# Tuning a minibinder against the molybdopterin synthase sulfur carrier subunit

The target was the molybdopterin synthase sulfur carrier subunit, a small protein that delivers sulfur during molybdenum cofactor biosynthesis. The site was a largely hydrophobic strand surface with charged residues at its rim, together with the neighboring C-terminal tail.

Target sequence: MTSEIGITVRYFAAARAAVGSDSEQLTMRSGATVDDLVTGLGDRDGDLARVLSQCSFLLDGIAVLDRGQSLTAGDTVDVLPPFAGG

The binder was a 65-residue miniprotein that met this site with its first two helices and the loop between them.

Starting sequence: SRREKIREIIETVKLLVRMSGARNFGEADRDLAVEIIGALAEKKGLKLSEEEKKRLADRILAEVA

Here is the predicted structure of the unmutated complex.
């Protein structure tokens, strides 16, 4: 059975600038993980891949500690650049 | 409850800041924290003013620093 899920990705600060958009609707295969999402986005552009490598992610408002975490239909993923500090 | 939702937001943002490993925060870090607080509040159906978000951002960054 072929299954696809729809998710929303939201981009903040430097991630928003790198992508050129505040948000996107994306279709992923059933069973796709946060890591699969990050890889797919990074494949668009090397500079974007670099930015994403430094980002943290929220999945429905919960910090993602393990990128092997699966996505579910209707999930919102927030892409957050790192706090820069001094 | 409102208090519980605020507590959850604070803990989530603190975790994100700790995961970054950053210290000695500046204006850009505060602005980012405000954005994240807003996104989390929206998801929880919580209305926060700009001043409330700024106060929470300042509190979080001070507590982690």

All structures here were modeled, and every verdict on binding is a prediction drawn from those models rather than a measurement. Each step was made on the best design so far, which I call the baseline, and was compared with it. Target residues are always identified as such, and all others belong to the binder.

## Helix 2 and the adjoining loop

Step 1 was E27→Q/K43→R, both in helix 2. E27 had no steady contact with the target, while K43 lay against target D60 and formed a salt bridge with it. The pair was predicted to be favorable for binding and became the baseline. Q27 found no partner either. R43 kept the salt bridge and added a hydrogen bond to target T76. That bond may have helped, but the mutations came together, so neither can be given the credit.

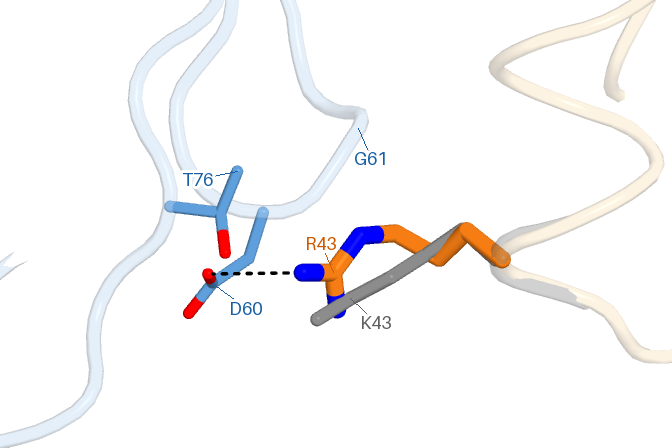
K43→R beside target D60, G61 and T76, with the old side chain in gray, the new one in orange and target residues in blue. Dashes in these pictures mark polar contacts in a single prediction; the description keeps to bonds found in a majority of the models.

Step 2, L32→Y, changed a helix 2 leucine that rested on P81 and F83 of the target's tail. The substitution enhanced predicted affinity and was carried forward. Y32 kept those contacts, reached target F12, A13 and L80, and hydrogen-bonded to the backbone of target P81. Elsewhere, S20 met target P82, and E42 lost its salt bridge with target R10. Tyrosine probably suited this spot because its ring spanned the gap between the target's body and tail while its hydroxyl found a polar partner.

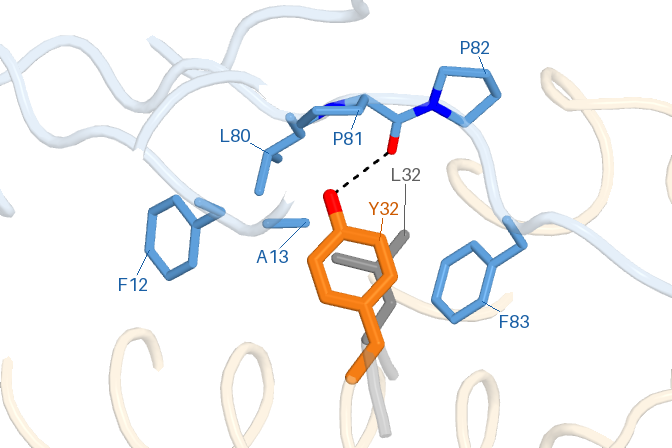
L32→Y among target F12, A13 and L80 through F83.

Step 3 was F25→L/D29→V. In the loop, F25 only grazed target F83 and G85. In helix 2, D29 touched target F83 and hydrogen-bonded to the backbone of target A84 and G85. Carrying both mutations, the design was predicted to be a far weaker binder than the baseline. L25 made no steady contact, V29 kept only target F83, and A33 lost touch with that ring. The missing aspartate hydrogen bonds were a plausible cause, although this step could not separate the mutations.

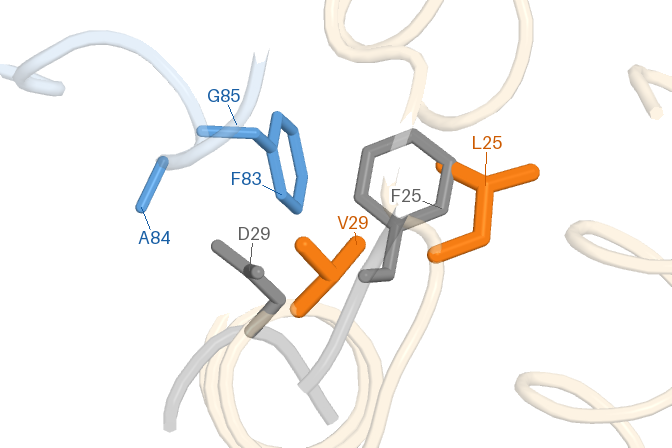
F25→L/D29→V beside target F83, A84 and G85.

Step 4, D29→K, changed only the aspartate that held the tail's backbone. Predicted binding went sharply down against the baseline. K29 lay along target F83 and A84 without the hydrogen bonds, and Y32 lost target L80. A carboxylate can accept hydrogen bonds from backbone NH groups and lysine's ammonium group cannot, which likely explained the loss.

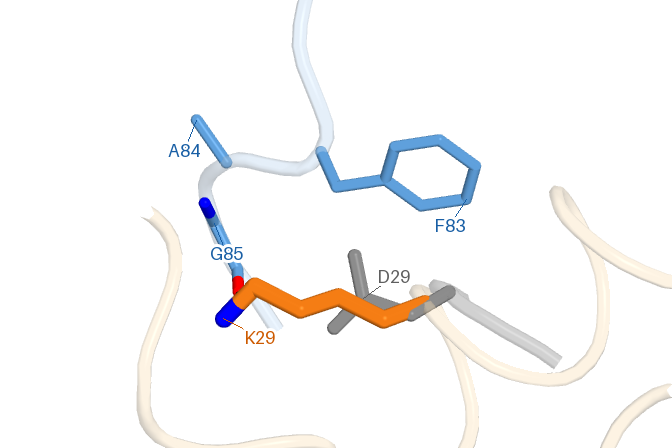
D29→K next to target F83, A84 and G85.

Step 5 combined N24→T/R43→K. Loop residue N24 shared a backbone-to-backbone hydrogen bond with target G86. R43 engaged target D60 and T76, close to the like charge of target R10. Under these mutations, modeled binding was essentially unaffected, and the baseline stayed. T24 kept the backbone bond, and K43 made both the salt bridge and the bond to target T76. Either basic residue therefore seemed workable at 43, which left the source of the gain in step 1 uncertain.

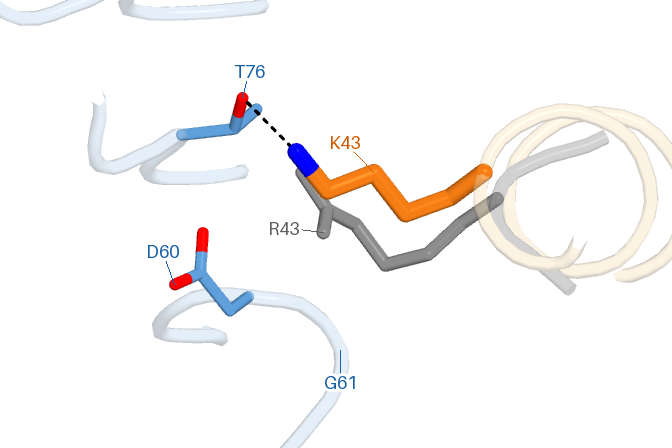
R43→K with target D60, G61 and T76.

## Around target F83

Step 6 was V17→Y, at a helix 1 valine that touched target F83. The predicted result for binding was a loss relative to the baseline. Y17 still touched that ring and gained no new partner, while the backbone hydrogen bond between R23 and target G86 disappeared. The contacts did not clearly explain the loss, though tyrosine may have been too bulky here.

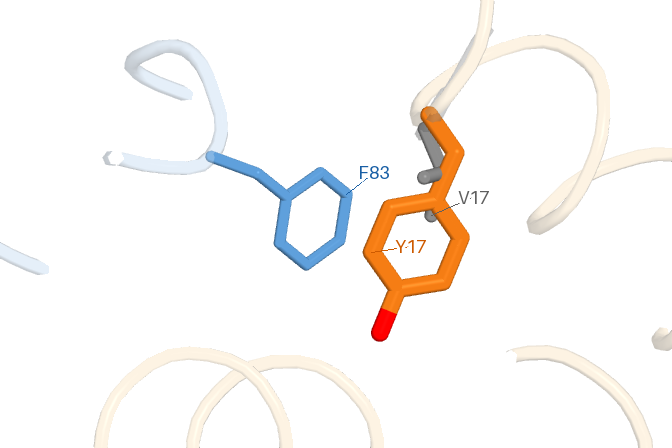
V17→Y against target F83.

Step 7, Y32→M, replaced the tyrosine that linked target F12 and A13 with target L80, P81 and F83. It was computed to be strongly unfavorable for binding. M32 retained target A13, P81 and F83, but lost target F12 and L80 along with the hydrogen bond. A flexible thioether apparently could not stand in for a broad ring with a polar tip, even though E42 regained its salt bridge with target R10.

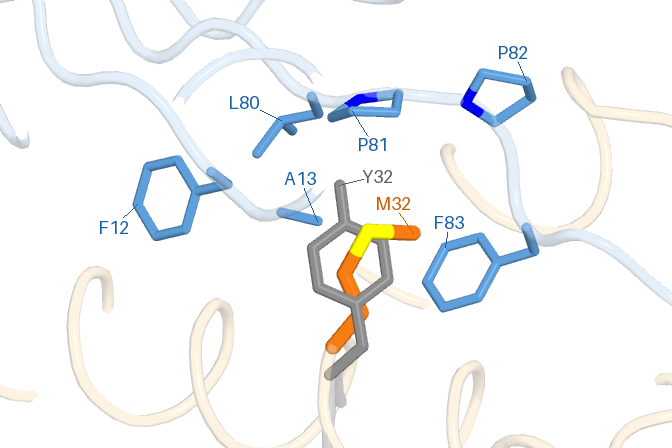
Y32→M among target F12, A13 and L80 through F83.

Step 8 was I36→M, where the helix 2 isoleucine sat against target L80 and F83. The substitution greatly reduced predicted affinity. M36 touched the same residues, so its partners did not account for the drop. One possibility is that compact, β-branched isoleucine filled the space with less strain and less loss of side-chain freedom.

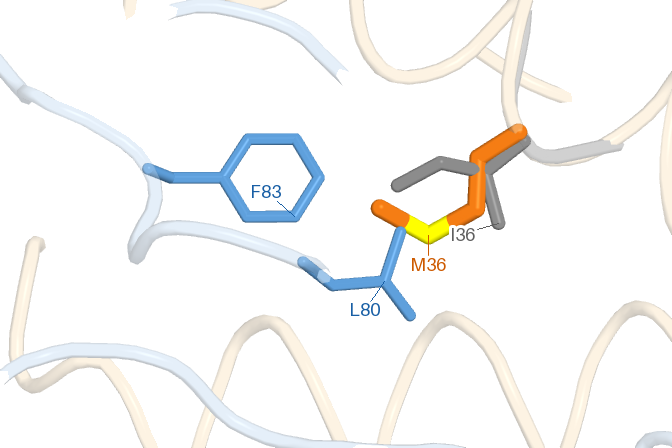
I36→M against target L80 and F83.

## The loop, the tail and the strand surface

Step 9, R23→L, changed a loop residue whose only contact was its backbone hydrogen bond to target G86. With leucine there, the design was predicted to bind about as well as the baseline, and the mutation was not kept. L23 made the same bond, suggesting that this side chain mattered little to the interface.

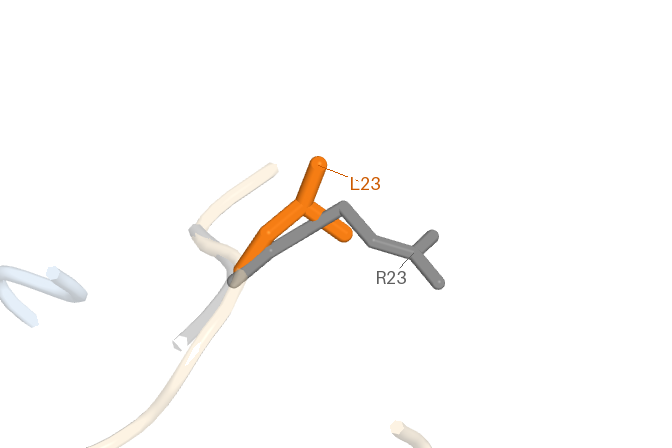
R23→L, with no target residue near enough to be drawn.

Step 10 was E35→G in helix 2. The glutamate leaned on target F12 and formed a salt bridge with target R16. Under this mutation, predicted binding was worse. G35 had no steady contact, so the binder had given up both a nonpolar contact and a charge pair. Those losses were the likely cause, perhaps compounded by glycine's poor helix propensity.

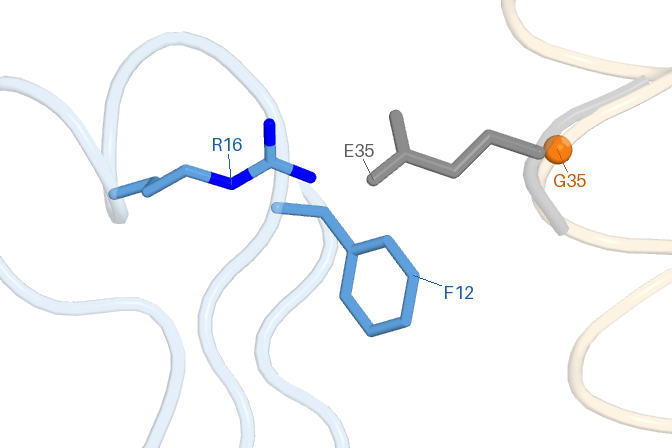
E35→G beside target F12 and R16.

Step 11, D29→L, returned to the aspartate bonded to the backbone of target A84 and G85. The computed result was a large loss of binding relative to the baseline. L29 touched only target F83, and Y32 again lost target L80. Leucine roughly resembles aspartate in shape but has no polar atoms in its side chain, which pointed to hydrogen bonding as the main job of this position.

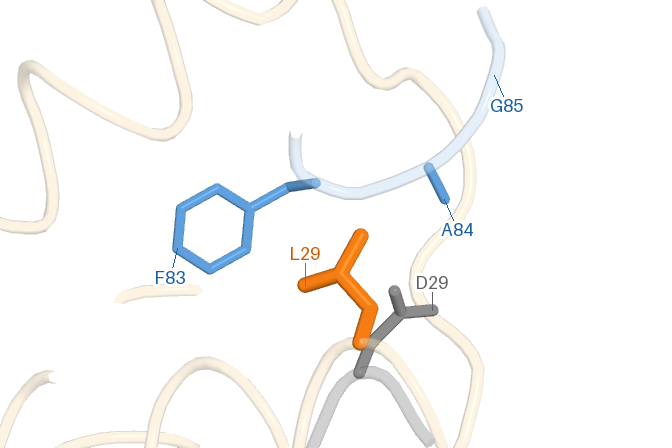
D29→L beside target F83, A84 and G85.

Step 12 was A22→Y, at a loop alanine in contact with target F83. The mutation was predicted to be unfavorable for binding. Y22 lay against target A84 and G85 instead, and S20 lost target P82. The large ring probably could not fit where the methyl group had been, and shifted how the loop met the tail.

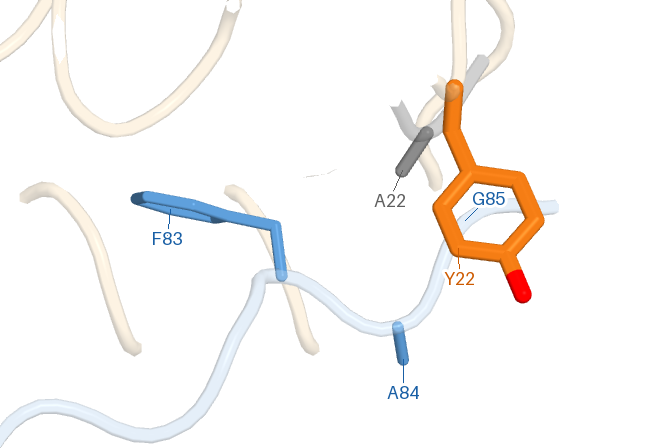
A22→Y near target F83, A84 and G85.

Step 13, L16→F, enlarged a helix 1 leucine seated on the target's strand residues L58 and L80. The substitution reduced modeled affinity. F16 kept both and also reached target S56 and A63, but Y32 lost its contact with target L80. The ring may have disturbed the neighboring fit, so that touching more of the target brought no benefit.

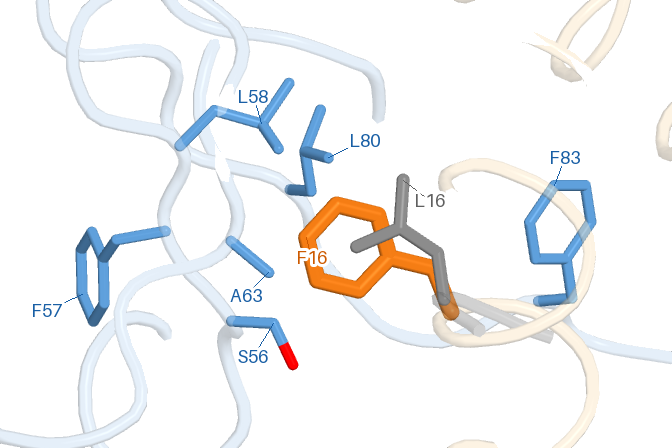
L16→F among target S56, F57, L58, A63, L80 and F83.

Step 14, E35→Y, replaced the glutamate that met target F12 and R16. Carrying it, the design was expected to be a much weaker binder than the baseline. Y35 touched target F12 but formed no salt bridge, and Y32 lost both target F12 and L80. The new ring seemed to compete with Y32, which could explain why it fared worse than glycine had.

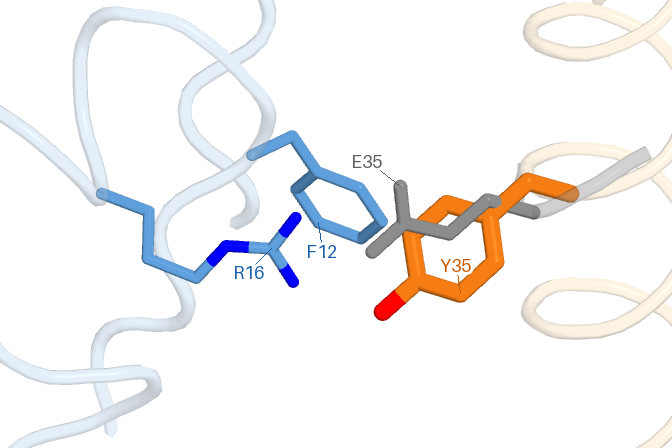
E35→Y beside target F12 and R16.

## Along the tail's backbone

Step 15 was A22→V, again at the loop alanine touching target F83. Predicted binding went up against the baseline, and V22 was carried forward. Valine kept target F83 while adding target A84 and G85, and S20 gained a hydrogen bond to the backbone of target F83. Unlike tyrosine, it apparently added surface without displacing the existing contact. The bond between R23 and target G86 vanished here, as it had in many losing steps, so its absence was unlikely to explain those losses.

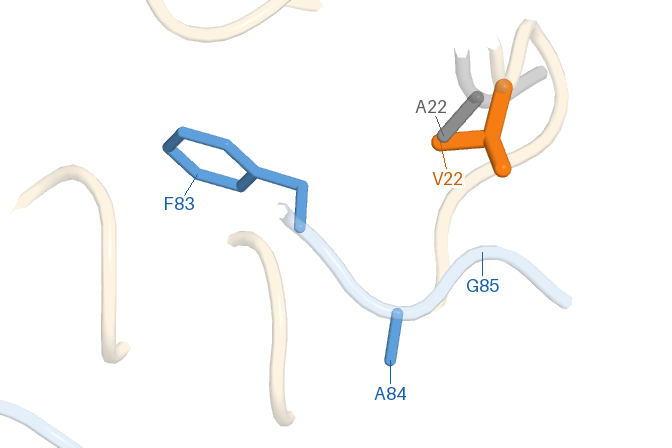
A22→V near target F83, A84 and G85.

Step 16, S20→V, changed the helix 1 serine that touched target P82 and F83 and now bonded to the latter's backbone. Under this mutation, computed binding was far worse. V20 kept both neighbors but lost the hydrogen bond, and V22 came away from target F83 and A84. A small hydroxyl side chain probably let the tail sit close in a way that valine could not.

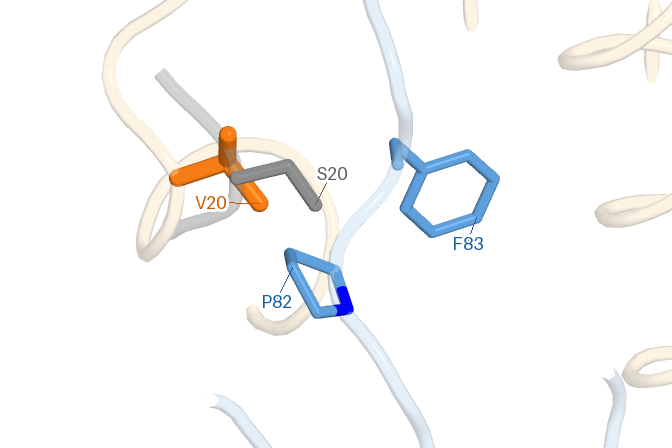
S20→V against target P82 and F83.

Step 17 repeated D29→L on the baseline containing V22, where D29 still bonded to target A84 and G85. The predicted result was again a large loss of binding. L29 kept only target F83, V22 lost target G85, and N24 lost its backbone bond to target G86. The loop's hold on the tail thus appeared to depend partly on the aspartate.

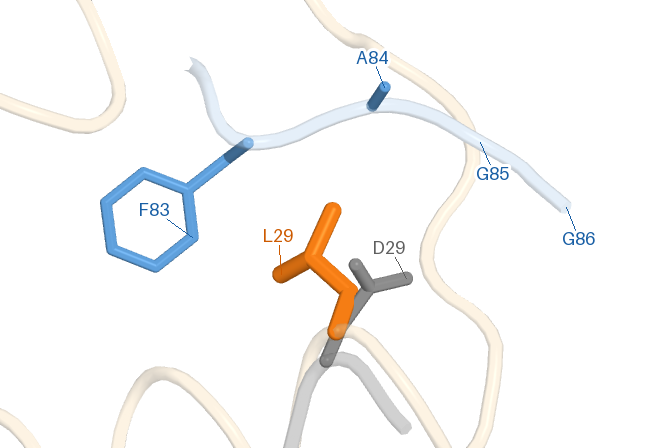
D29→L alongside target F83 through G86.

Step 18 was Y32→I, at the tyrosine that spanned the target's body and tail and bonded to target P81. It was modeled as highly unfavorable for binding. I32 reached only target P81 and F83, with no hydrogen bond. S20 also lost target P82 and its bond to target F83, and V22 lost target A84. This suggested that Y32 helped position the tail for other binder residues.

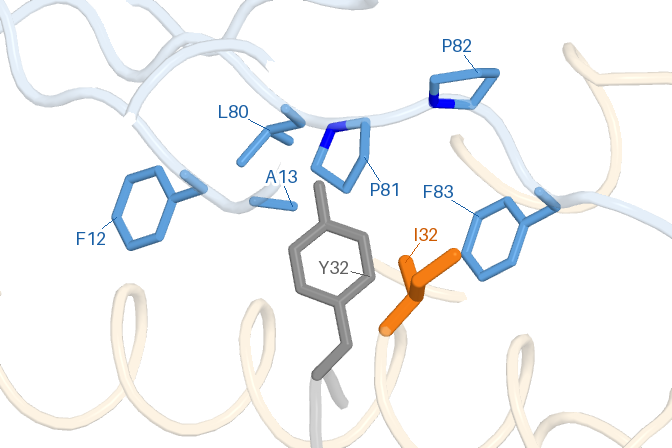
Y32→I among target F12, A13 and L80 through F83.

Step 19, D29→S/Y32→L, changed both the aspartate bonded to target A84 and G85 and the tyrosine bonded to target P81. The double substitution greatly reduced predicted affinity. S29 still touched target F83 and bonded to target A84, but no longer to target G85. L32 touched only target P81 and F83, and S20 lost its hydrogen bond. A looser grip on the tail was the likely reason, though each mutation's share could not be separated.

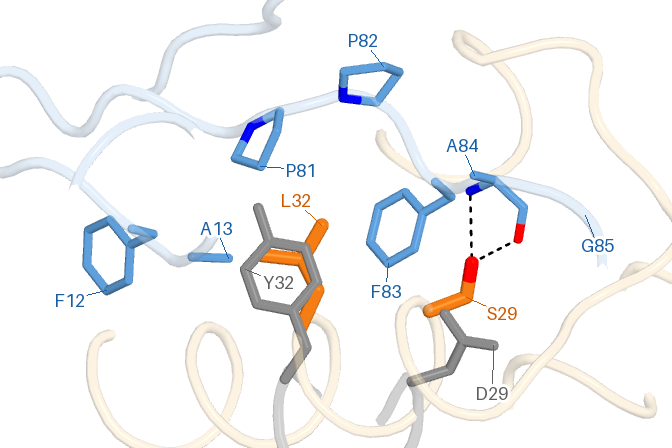
D29→S/Y32→L with target F12, A13 and P81 through G85.

## The whole interface

The best design was the one from step 15, carrying A22→V/E27→Q/L32→Y/K43→R. It was predicted to bind far better than the start, and its interface was modeled with confidence.

Final sequence: SRREKIREIIETVKLLVRMSGVRNFGQADRDYAVEIIGALAERKGLKLSEEEKKRLADRILAEVA

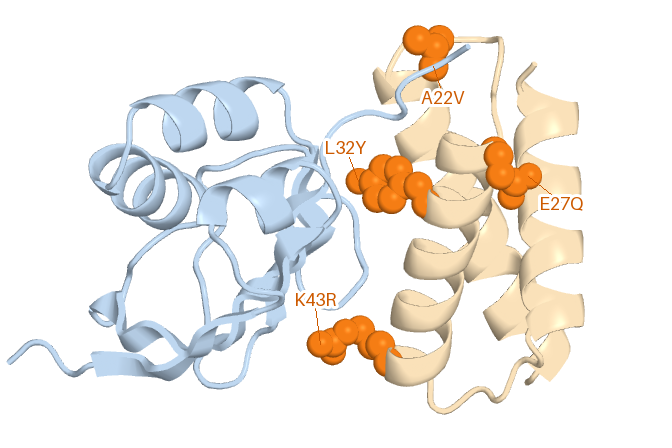
The final complex, with the target in pale blue, the binder in pale orange and the side chains that differ from the start as orange spheres.

The predictions favored a binder that surrounded target F83 and hydrogen-bonded to the tail's backbone on either side of it. That meant tyrosine at 32 to bridge the target's body and tail, aspartate at 29 to hold target A84 and G85, and serine at 20 to bond to target F83. At 22, valine did better than either the smaller alanine or the larger tyrosine.

Around these, the models preferred the aliphatic L16, V17 and I36 against the patch formed by target L58, L80 and F83. At the rim they favored glutamate at 35, facing target R16, and accepted either arginine or lysine at 43, facing target D60. Positions 23 and 24 contacted the target only through their backbones and tolerated the replacements tried.

The changes to avoid, going by the predictions, were nonpolar or positive residues at 29, non-aromatic residues at 32, valine at 20, methionine at 36 and loss of the acid at 35. Aromatic rings at 16, 17, 22 and 35 also lowered predicted binding. An added ring helped only at 32, where it kept the old contacts, reached new surface and made a hydrogen bond.